Mutating a minibinder against hydroxyacylglutathione hydrolase

The starting design is a helical minibinder of 63 residues, set against an animal hydroxyacylglutathione hydrolase at a site made mostly of loops. All structures and binding effects described here are computed, and none is measured.

Target sequence: MFSRTAGKLQPSRIFRCLITKSTLGIPPARTMADVTIIGALDDNYMYLITCPETKEAAIVDPVNPEKVLETVEKQGVNLTTVLTTHHHWDHAGGNEKLLHLKPGLKVYGGDHRIKQLTDLVNRDEVEIKIGALTASTRFTPCHTTGHVCFYIPGKEDKPPVVFTGDTLFLAGCGKFFEGTAAHMQEAMDKLGQLPDDTLVYCGHEYTVNNLKFAQQVESDNQNTQRKLEWAIARRSAHQPTIPSTIAEEKTYNPFMRTRIPAVQKHASQTDAVSTMDSLRCEKDNFRTS

Starting binder sequence: MRLPTREELLEALREATLGDLTGITAEDIYSAYRVYKRRYPDHGDISMDEAFQLAKALREELR

Computed backbone of the complex, before any changes:
Amino acid sequence: MFSRTAGKLQPSRIFRCLITKSTLGIPPARTMADVTIIGALDDNYMYLITCPETKEAAIVDPVNPEKVLETVEKQGVNLTTVLTTHHHWDHAGGNEKLLHLKPGLKVYGGDHRIKQLTDLVNRDEVEIKIGALTASTRFTPCHTTGHVCFYIPGKEDKPPVVFTGDTLFLAGCGKFFEGTAAHMQEAMDKLGQLPDDTLVYCGHEYTVNNLKFAQQVESDNQNTQRKLEWAIARRSAHQPTIPSTIAEEKTYNPFMRTRIPAVQKHASQTDAVSTMDSLRCEKDNFRTS
Amino acid sequence: MRLPTREELLEALREATLGDLTGITAEDIYSAYRVYKRRYPDHGDISMDEAFQLAKALREELR
Repeated sequence: MFSRTAGKLQPSRIFRCLITKSTLGIPPARTMADVTIIGALDDNYMYLITCPETKEAAIVDPVNPEKVLETVEKQGVNLTTVLTTHHHWDHAGGNEKLLHLKPGLKVYGGDHRIKQLTDLVNRDEVEIKIGALTASTRFTPCHTTGHVCFYIPGKEDKPPVVFTGDTLFLAGCGKFFEGTAAHMQEAMDKLGQLPDDTLVYCGHEYTVNNLKFAQQVESDNQNTQRKLEWAIARRSAHQPTIPSTIAEEKTYNPFMRTRIPAVQKHASQTDAVSTMDSLRCEKDNFRTS
Repeated sequence: MRLPTREELLEALREATLGDLTGITAEDIYSAYRVYKRRYPDHGDISMDEAFQLAKALREELR
């Protein structure tokens, strides 16, 4: 009914690609990571990373092991690996139960406080195999001293991805519980060196609140305003705001913009680290309705 | 070991959230734990994970 009532005509044609063309082409098989978003608790994200070729999988921050294993079963994948960004309970707190329910998993993380840790990765560019996929670490101490991000390079048709836990949020960064502004500035610089099209999968759904703060920092930034409007609409529809890209984060995330003159002027600072410190302090005192 | 009372946790959460107890985040809970440790250094050790569980339970009560 509806598709037939789409006025053909002008349309728009949609079709340009013509109605029959998509059925003629068979795209080549993709071997890039498939990422399944799994919500947990009130606003946590777990991510199931699947190698499409081998069906081997890794889980990021499995705080709800039952939900992880239900998803693994539903998708028919072989979970082999846990990638733990940091030791906080809302990220690593399910590791013990997960390994009880499914023994033999490798558990990677940068902090001995991570339960069930099998492989310590507290430096950059340590390689982790997930079937035919290779993840690469980025060590980002600040939110916790052992915080690690996990990067998977892209292939021909698929962008790279990065799992940033609580170091980089969409439009924000984590609190400096175990570090300094210099540590977080270094972490943001490290992540900012990733390819621009890298998809950012962060630990929490804080995007609307973070963008409201970003708007306070740069009230005339159109990228911030457009992203905020988009994020509000997504959340009204109960949809996630992840992922973003490294490129877009550089256009509205104040913690990735500490060298921008307008942001430095807002913070009344003249260098990146003091700007980072000022912004974090300001955000710690920022509340919105 | 001495667990925080409900009132001690609420006090810490109010400071961590600047008095706004709607929409308490995981970061707010960890901040509240740091407030609690600062205010009550002699109450013995509870782990950050134990504090998180107690504050999460209190958050559910406030809904």

In the binder's second helix, E27, Y30, S31 and R34 face the target's H88, W89, K175, F177 and Y206. From the third helix, D49, F52 and Q53 rest against target W89, while the binder's R59 and R63 form salt bridges with target D42. The end of the first helix and the following loop meet target R287. Each round mutates the best design so far, called the reference.

Round 1 makes E27->A. Binder E27 hydrogen-bonds to the backbone of target K175 and lies against that lysine and target Y206. Incorporating the mutation is predicted to reduce affinity, so the reference stays. The variant cannot be placed reliably on the target, plausibly because alanine has neither the reach nor the hydrogen-bond acceptor of glutamate.

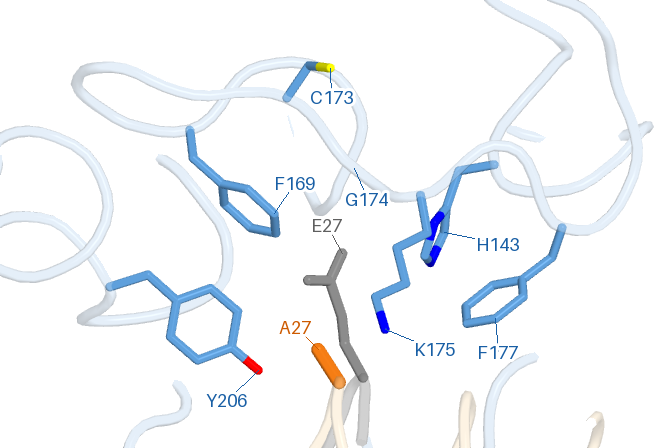
E27->A near target K175, F177 and Y206, with the old side chain in gray, the new one in orange and target residues in blue. Each close-up shows one of several predicted models, with close polar atoms joined by dashes; the text follows the consensus of the predictions, so the two can differ.

Round 2 makes Q53->R in the third helix, where the glutamine leans on target W89. The predicted call is better, and this becomes the reference. R53 holds no steady contact here, but binder M48 now packs against target W89, so the benefit may be indirect.

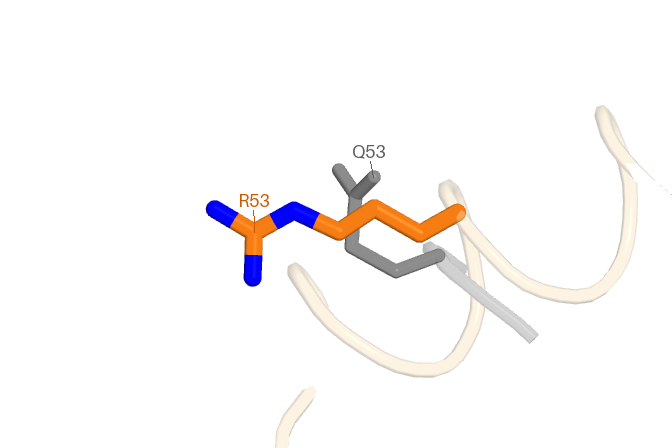
Q53->R, with the old binder laid onto the new pose and no target residue close enough to draw.

Round 3 makes G23->N at a loop glycine that grazes target R287. Carrying it, the binder is predicted to be weaker than the reference, and the mutation is dropped. N23 finds no lasting partner, and binder M48 leaves target W89. A shift in the loop may alter how this design sits.

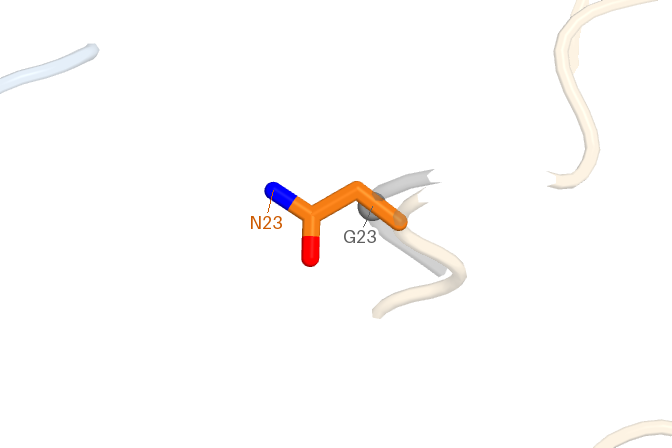
G23->N, with no target residue near enough to show.

Round 4 combines D20->E, S31->Y and M48->F. In the reference, D20 brushes target R287 and T288, S31 hydrogen-bonds to target K175, and M48 touches target W89. Incorporating the set is expected to cut affinity sharply, and it is discarded. No dependable pose emerges. Tyrosine may be too bulky for the serine's place, but the mutations cannot be judged separately.

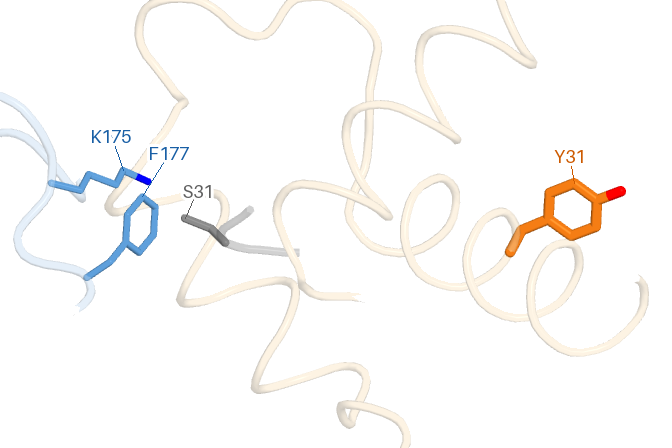
S31->Y beside target K175 and F177, with the variant laid onto the earlier design's pose.

Round 5 makes A26->G in the second helix, where alanine lightly touches target D90, H204 and Y206. The computed call is far worse, so alanine stays. The binder's placement becomes uncertain. Such light contacts hardly explain the loss, but glycine's flexibility may destabilize a helix that supplies much of the interface.

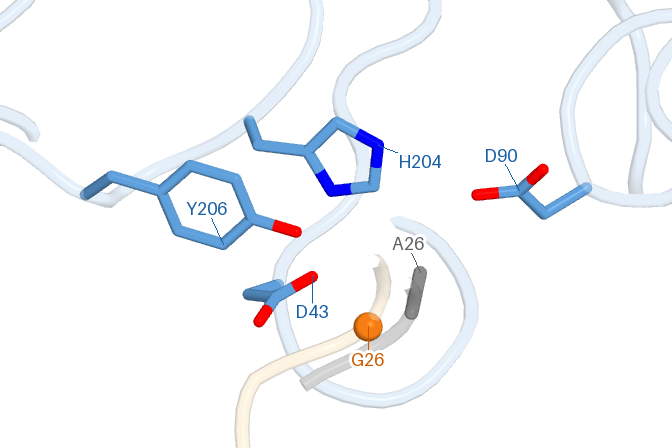
A26->G near target D90, H204 and Y206.

Round 6 makes E27->K, replacing the glutamate that meets target K175 and Y206. With this mutation, the binder is expected to be much weaker than the reference, which stands. There is no reliable pose to inspect. Lysine cannot accept the backbone hydrogen bond, and its positive charge may also repel target K175.

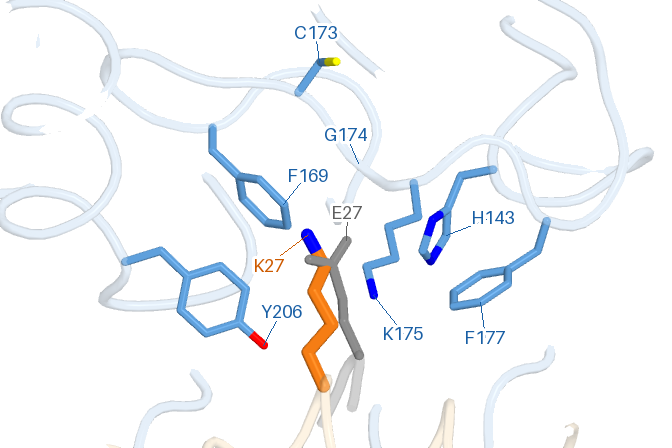
E27->K near target K175, F177 and Y206, with the variant superimposed on the earlier design's pose.

Round 7 makes M48->E at the third-helix methionine lying against target W89. Incorporating it is predicted to boost affinity, and it joins R53 in the reference. E48 hydrogen-bonds to target H87, and binder R63 regains its salt bridge with target D42. These polar contacts apparently outweigh the like charges now close together: binder E48 near target E178, and binder E60 near target D42.

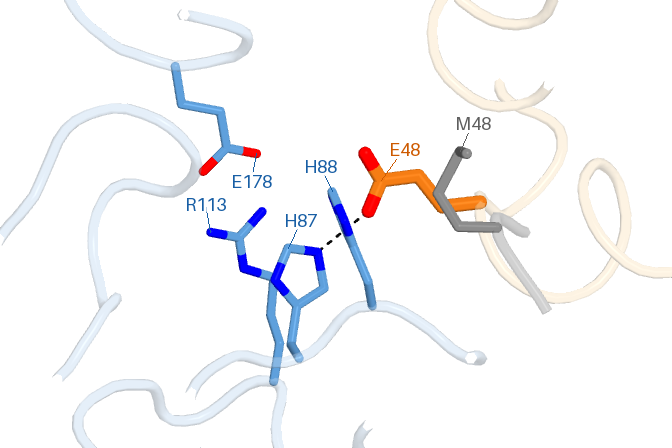
M48->E among target H87, H88, R113 and E178, with the old binder laid onto the new pose.

Round 8 combines G23->N in the loop with E50->D and A55->F in the third helix. None of the old residues touches the target consistently. The modelled call is better, and all three are carried forward. N23 only skims target R287, while D50 and F55 make no steady contact, so the contacts do not explain the gain. G23->N ranks worse alone in round 3; either its effect depends on context or its companions compensate.

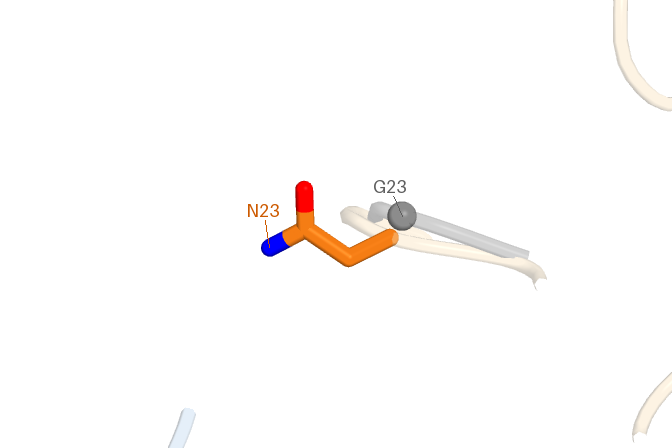
G23->N, without any target residue close enough to include.

Round 9 makes R34->L. This second-helix arginine rests on target F177 and hydrogen-bonds to its backbone. Carrying leucine, the binder is predicted to be weaker than the reference, so arginine remains. L34 keeps the packing without the hydrogen bond. Binder E27 gains contact with target H143 and F177, and binder D28 pairs with target K175. However, binder L18 leaves target R287 and binder Y30 loses its hydrogen bond to target W89, suggesting an unfavorable shift across the interface.

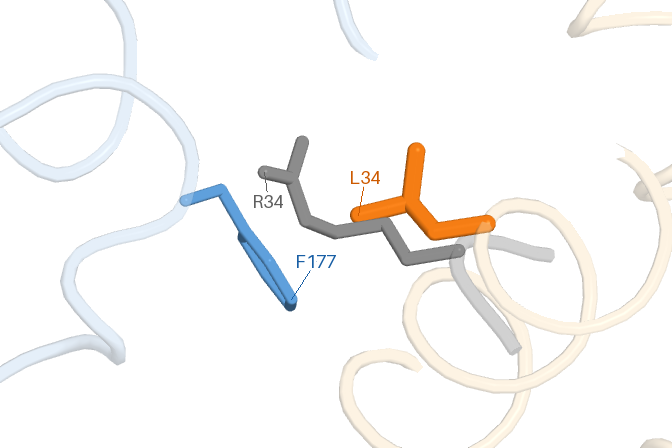
R34->L beside target F177.

Round 10 combines E48->N, F52->Y and R53->H. Binder E48 hydrogen-bonds to target H87, F52 lies on target W89 and D90, and R53 by now also touches target W89. Incorporating these mutations is predicted to lower affinity greatly, and none is kept. The binder has no trustworthy placement. Its third-helix contact face is presumably disrupted, though no single mutation can be blamed.

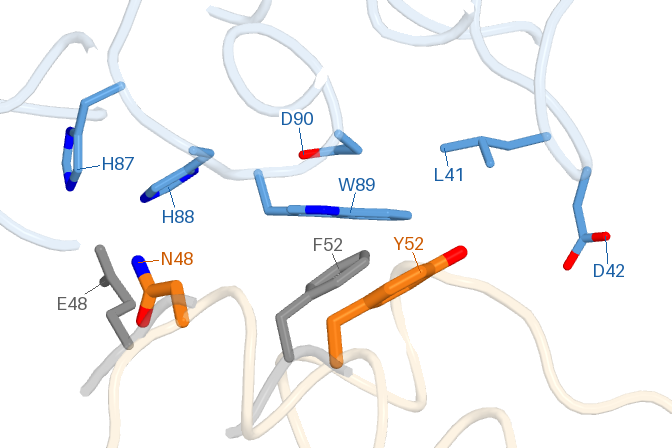
F52->Y and E48->N near target H87, H88, W89 and D90.

Round 11 makes E27->V. Besides its earlier contacts with target K175 and Y206, binder E27 now hydrogen-bonds to that tyrosine through its own backbone. The predicted call is far worse, leaving the reference unchanged. No convincing pose is found. With alanine, lysine and valine all losing ground, the position seems to need glutamate's reach and carboxylate.

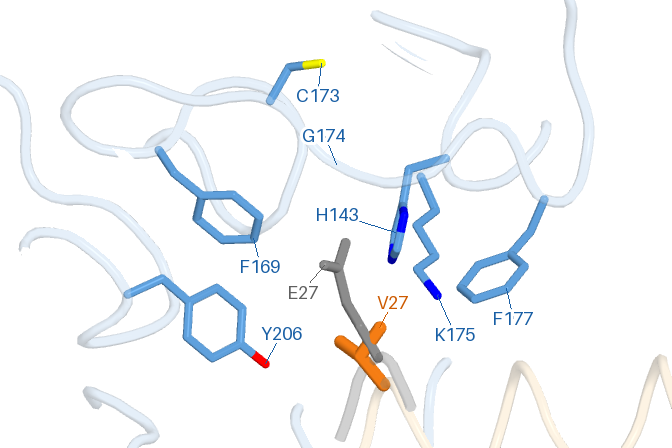
E27->V near target H143, K175, F177 and Y206.

Round 12 makes R2->K near the binder's N terminus, where the arginine has no stable contact with the target. Carrying it, the binder is expected to bind about as well as the reference, which is retained. K2 likewise finds no partner, and a swap that preserves charge outside the interface plausibly matters little.

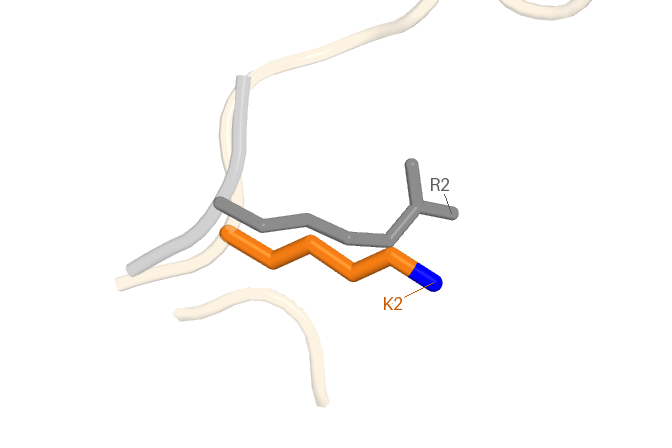
R2->K, with no target residue within drawing distance.

Round 13 combines T25->N, F52->I and R59->N. Binder T25 sits against target Y206, F52 against target W89 and D90, and R59 forms a salt bridge with target D42. Incorporating the set is expected to reduce affinity steeply, so it is set aside. N25 hydrogen-bonds to target Y206, but I52 keeps only target W89, and N59 loses the bridge. Binder A26 gains packing on target W89 and D90. Binder E27 trades its hydrogen bond to target K175 and packing on target Y206 for contact with target F177, and binder D20 loses a backbone hydrogen bond to target R287. The lost polar anchors may explain the decline, although each mutation's share is unknown.

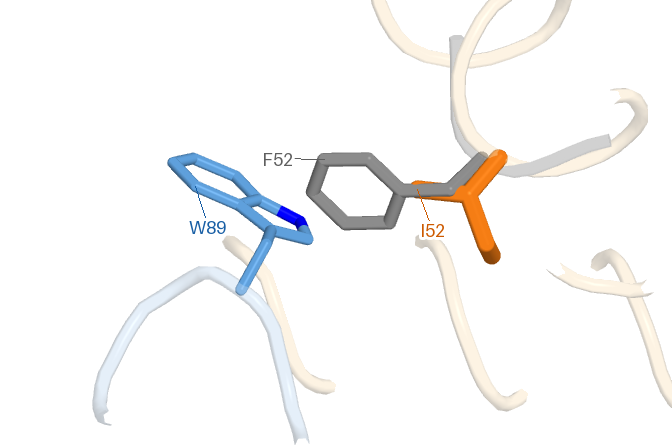
F52->I beside target W89, with the old binder superimposed on the new pose.

Round 14 makes L18->E at a loop leucine nestled against target N285 and R287. The computed call is far worse, and leucine stays. E18 only brushes target D284 and N285, while binder D28 gains a salt bridge with target K175. The likely costs are lost nonpolar packing and a negative charge near the target's aspartate.

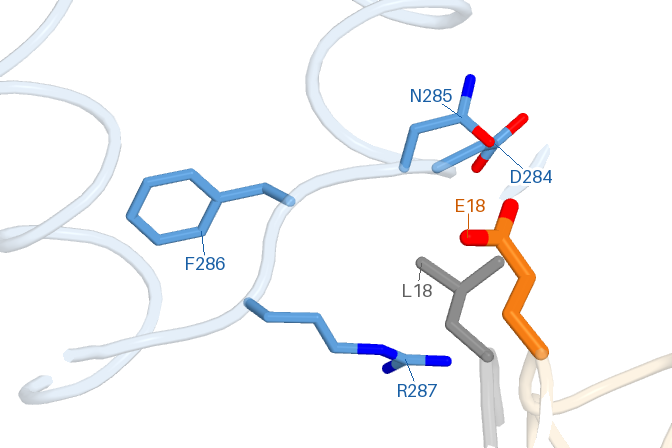
L18->E near target D284, N285, F286 and R287.

Round 15 makes R34->D, replacing the arginine that packs against and hydrogen-bonds to target F177. With aspartate, the binder is predicted to be little different from the reference, which keeps its place. D34 scarcely reaches target F177, and binder R53 slips off target W89. Arginine's contacts therefore look dispensable, and leucine's penalty may reflect a preference for a polar residue here.

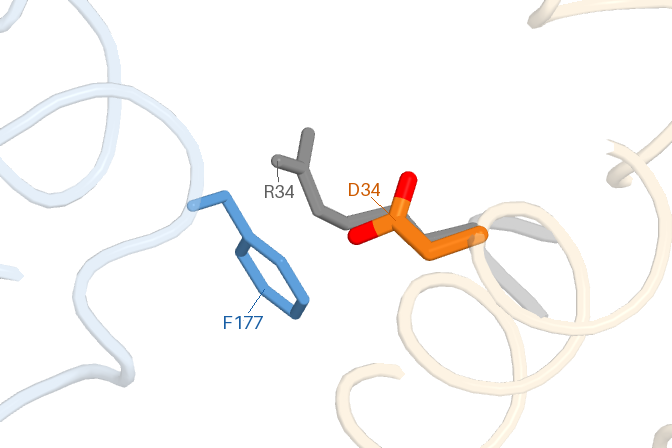
R34->D beside target F177.

Round 16 makes D49->L. This third-helix aspartate touches target W89 and, in the current reference, forms a salt bridge with target K115. Incorporating leucine is predicted to weaken binding greatly, so it is not kept. L49 still meets target W89, but the bridge disappears and binder R53 leaves that tryptophan. Nonpolar contact apparently cannot replace the charge pairing.

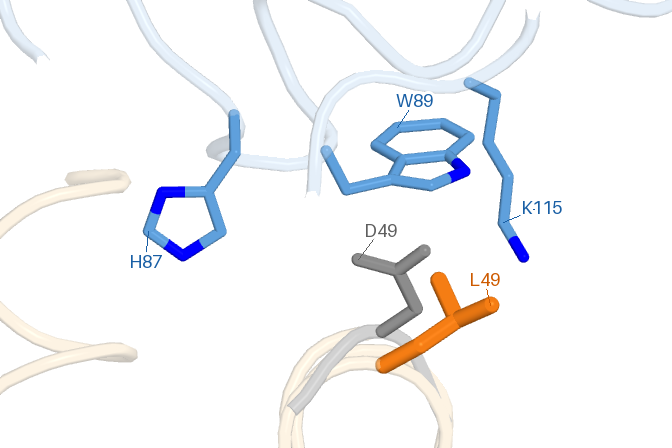
D49->L near target H87, W89 and K115.

Round 17 makes Y30->R. This second-helix tyrosine lies against target H88 and F177 and hydrogen-bonds to the backbone of target W89. The modelled call is far worse, and the reference holds. The variant has no well-defined pose. A flexible, charged arginine probably cannot reproduce a ring that both packs against aromatic neighbors and positions a hydroxyl.

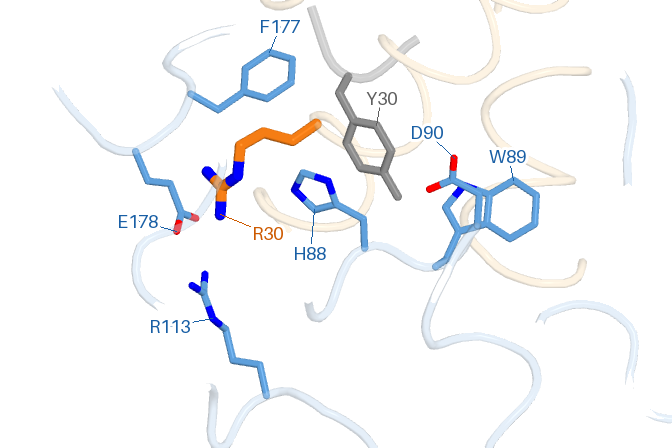
Y30->R among target H88, W89, D90 and F177.

The best design overall comes from round 8 and carries G23->N, M48->E, E50->D, Q53->R and A55->F. It is predicted to bind far better than the start, and its interface is modelled with confidence.

Final binder sequence: MRLPTREELLEALREATLGDLTNITAEDIYSAYRVYKRRYPDHGDISEDDAFRLFKALREELR

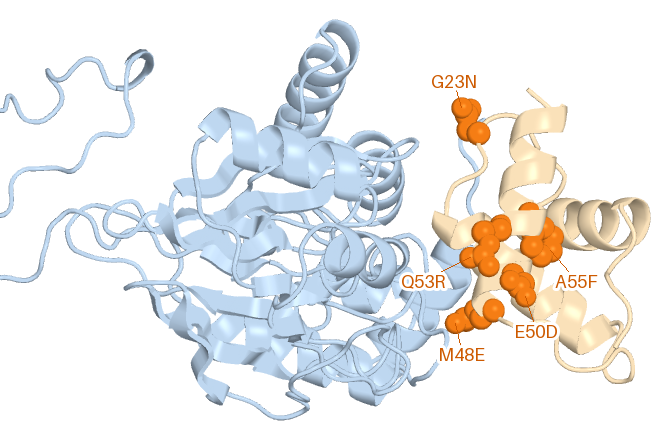
The final complex, with the target in pale blue, the binder in pale orange and side chains that differ from the start as orange spheres.

For this target, the predictions favor a second helix with glutamate at binder position 27, reaching target K175 and Y206, tyrosine at 30, against target H88 and F177, and alanine rather than glycine at 26. Binder position 34 accepts arginine or aspartate better than leucine. In the binder's loop, the predictions favor nonpolar leucine at 18, against target N285 and R287.

On the binder's third helix, they favor glutamate at 48 for target H87, aspartate at 49 for target K115 and W89, and arginine over glutamine at 53. Binder S31, F52 and R59 look worth keeping, though they are changed only in combinations. The predictions argue against shortening or reversing the charge of binder E27, replacing the ring of Y30 with arginine, putting an acid at 18, or trading the salt bridge at 49 for nonpolar bulk.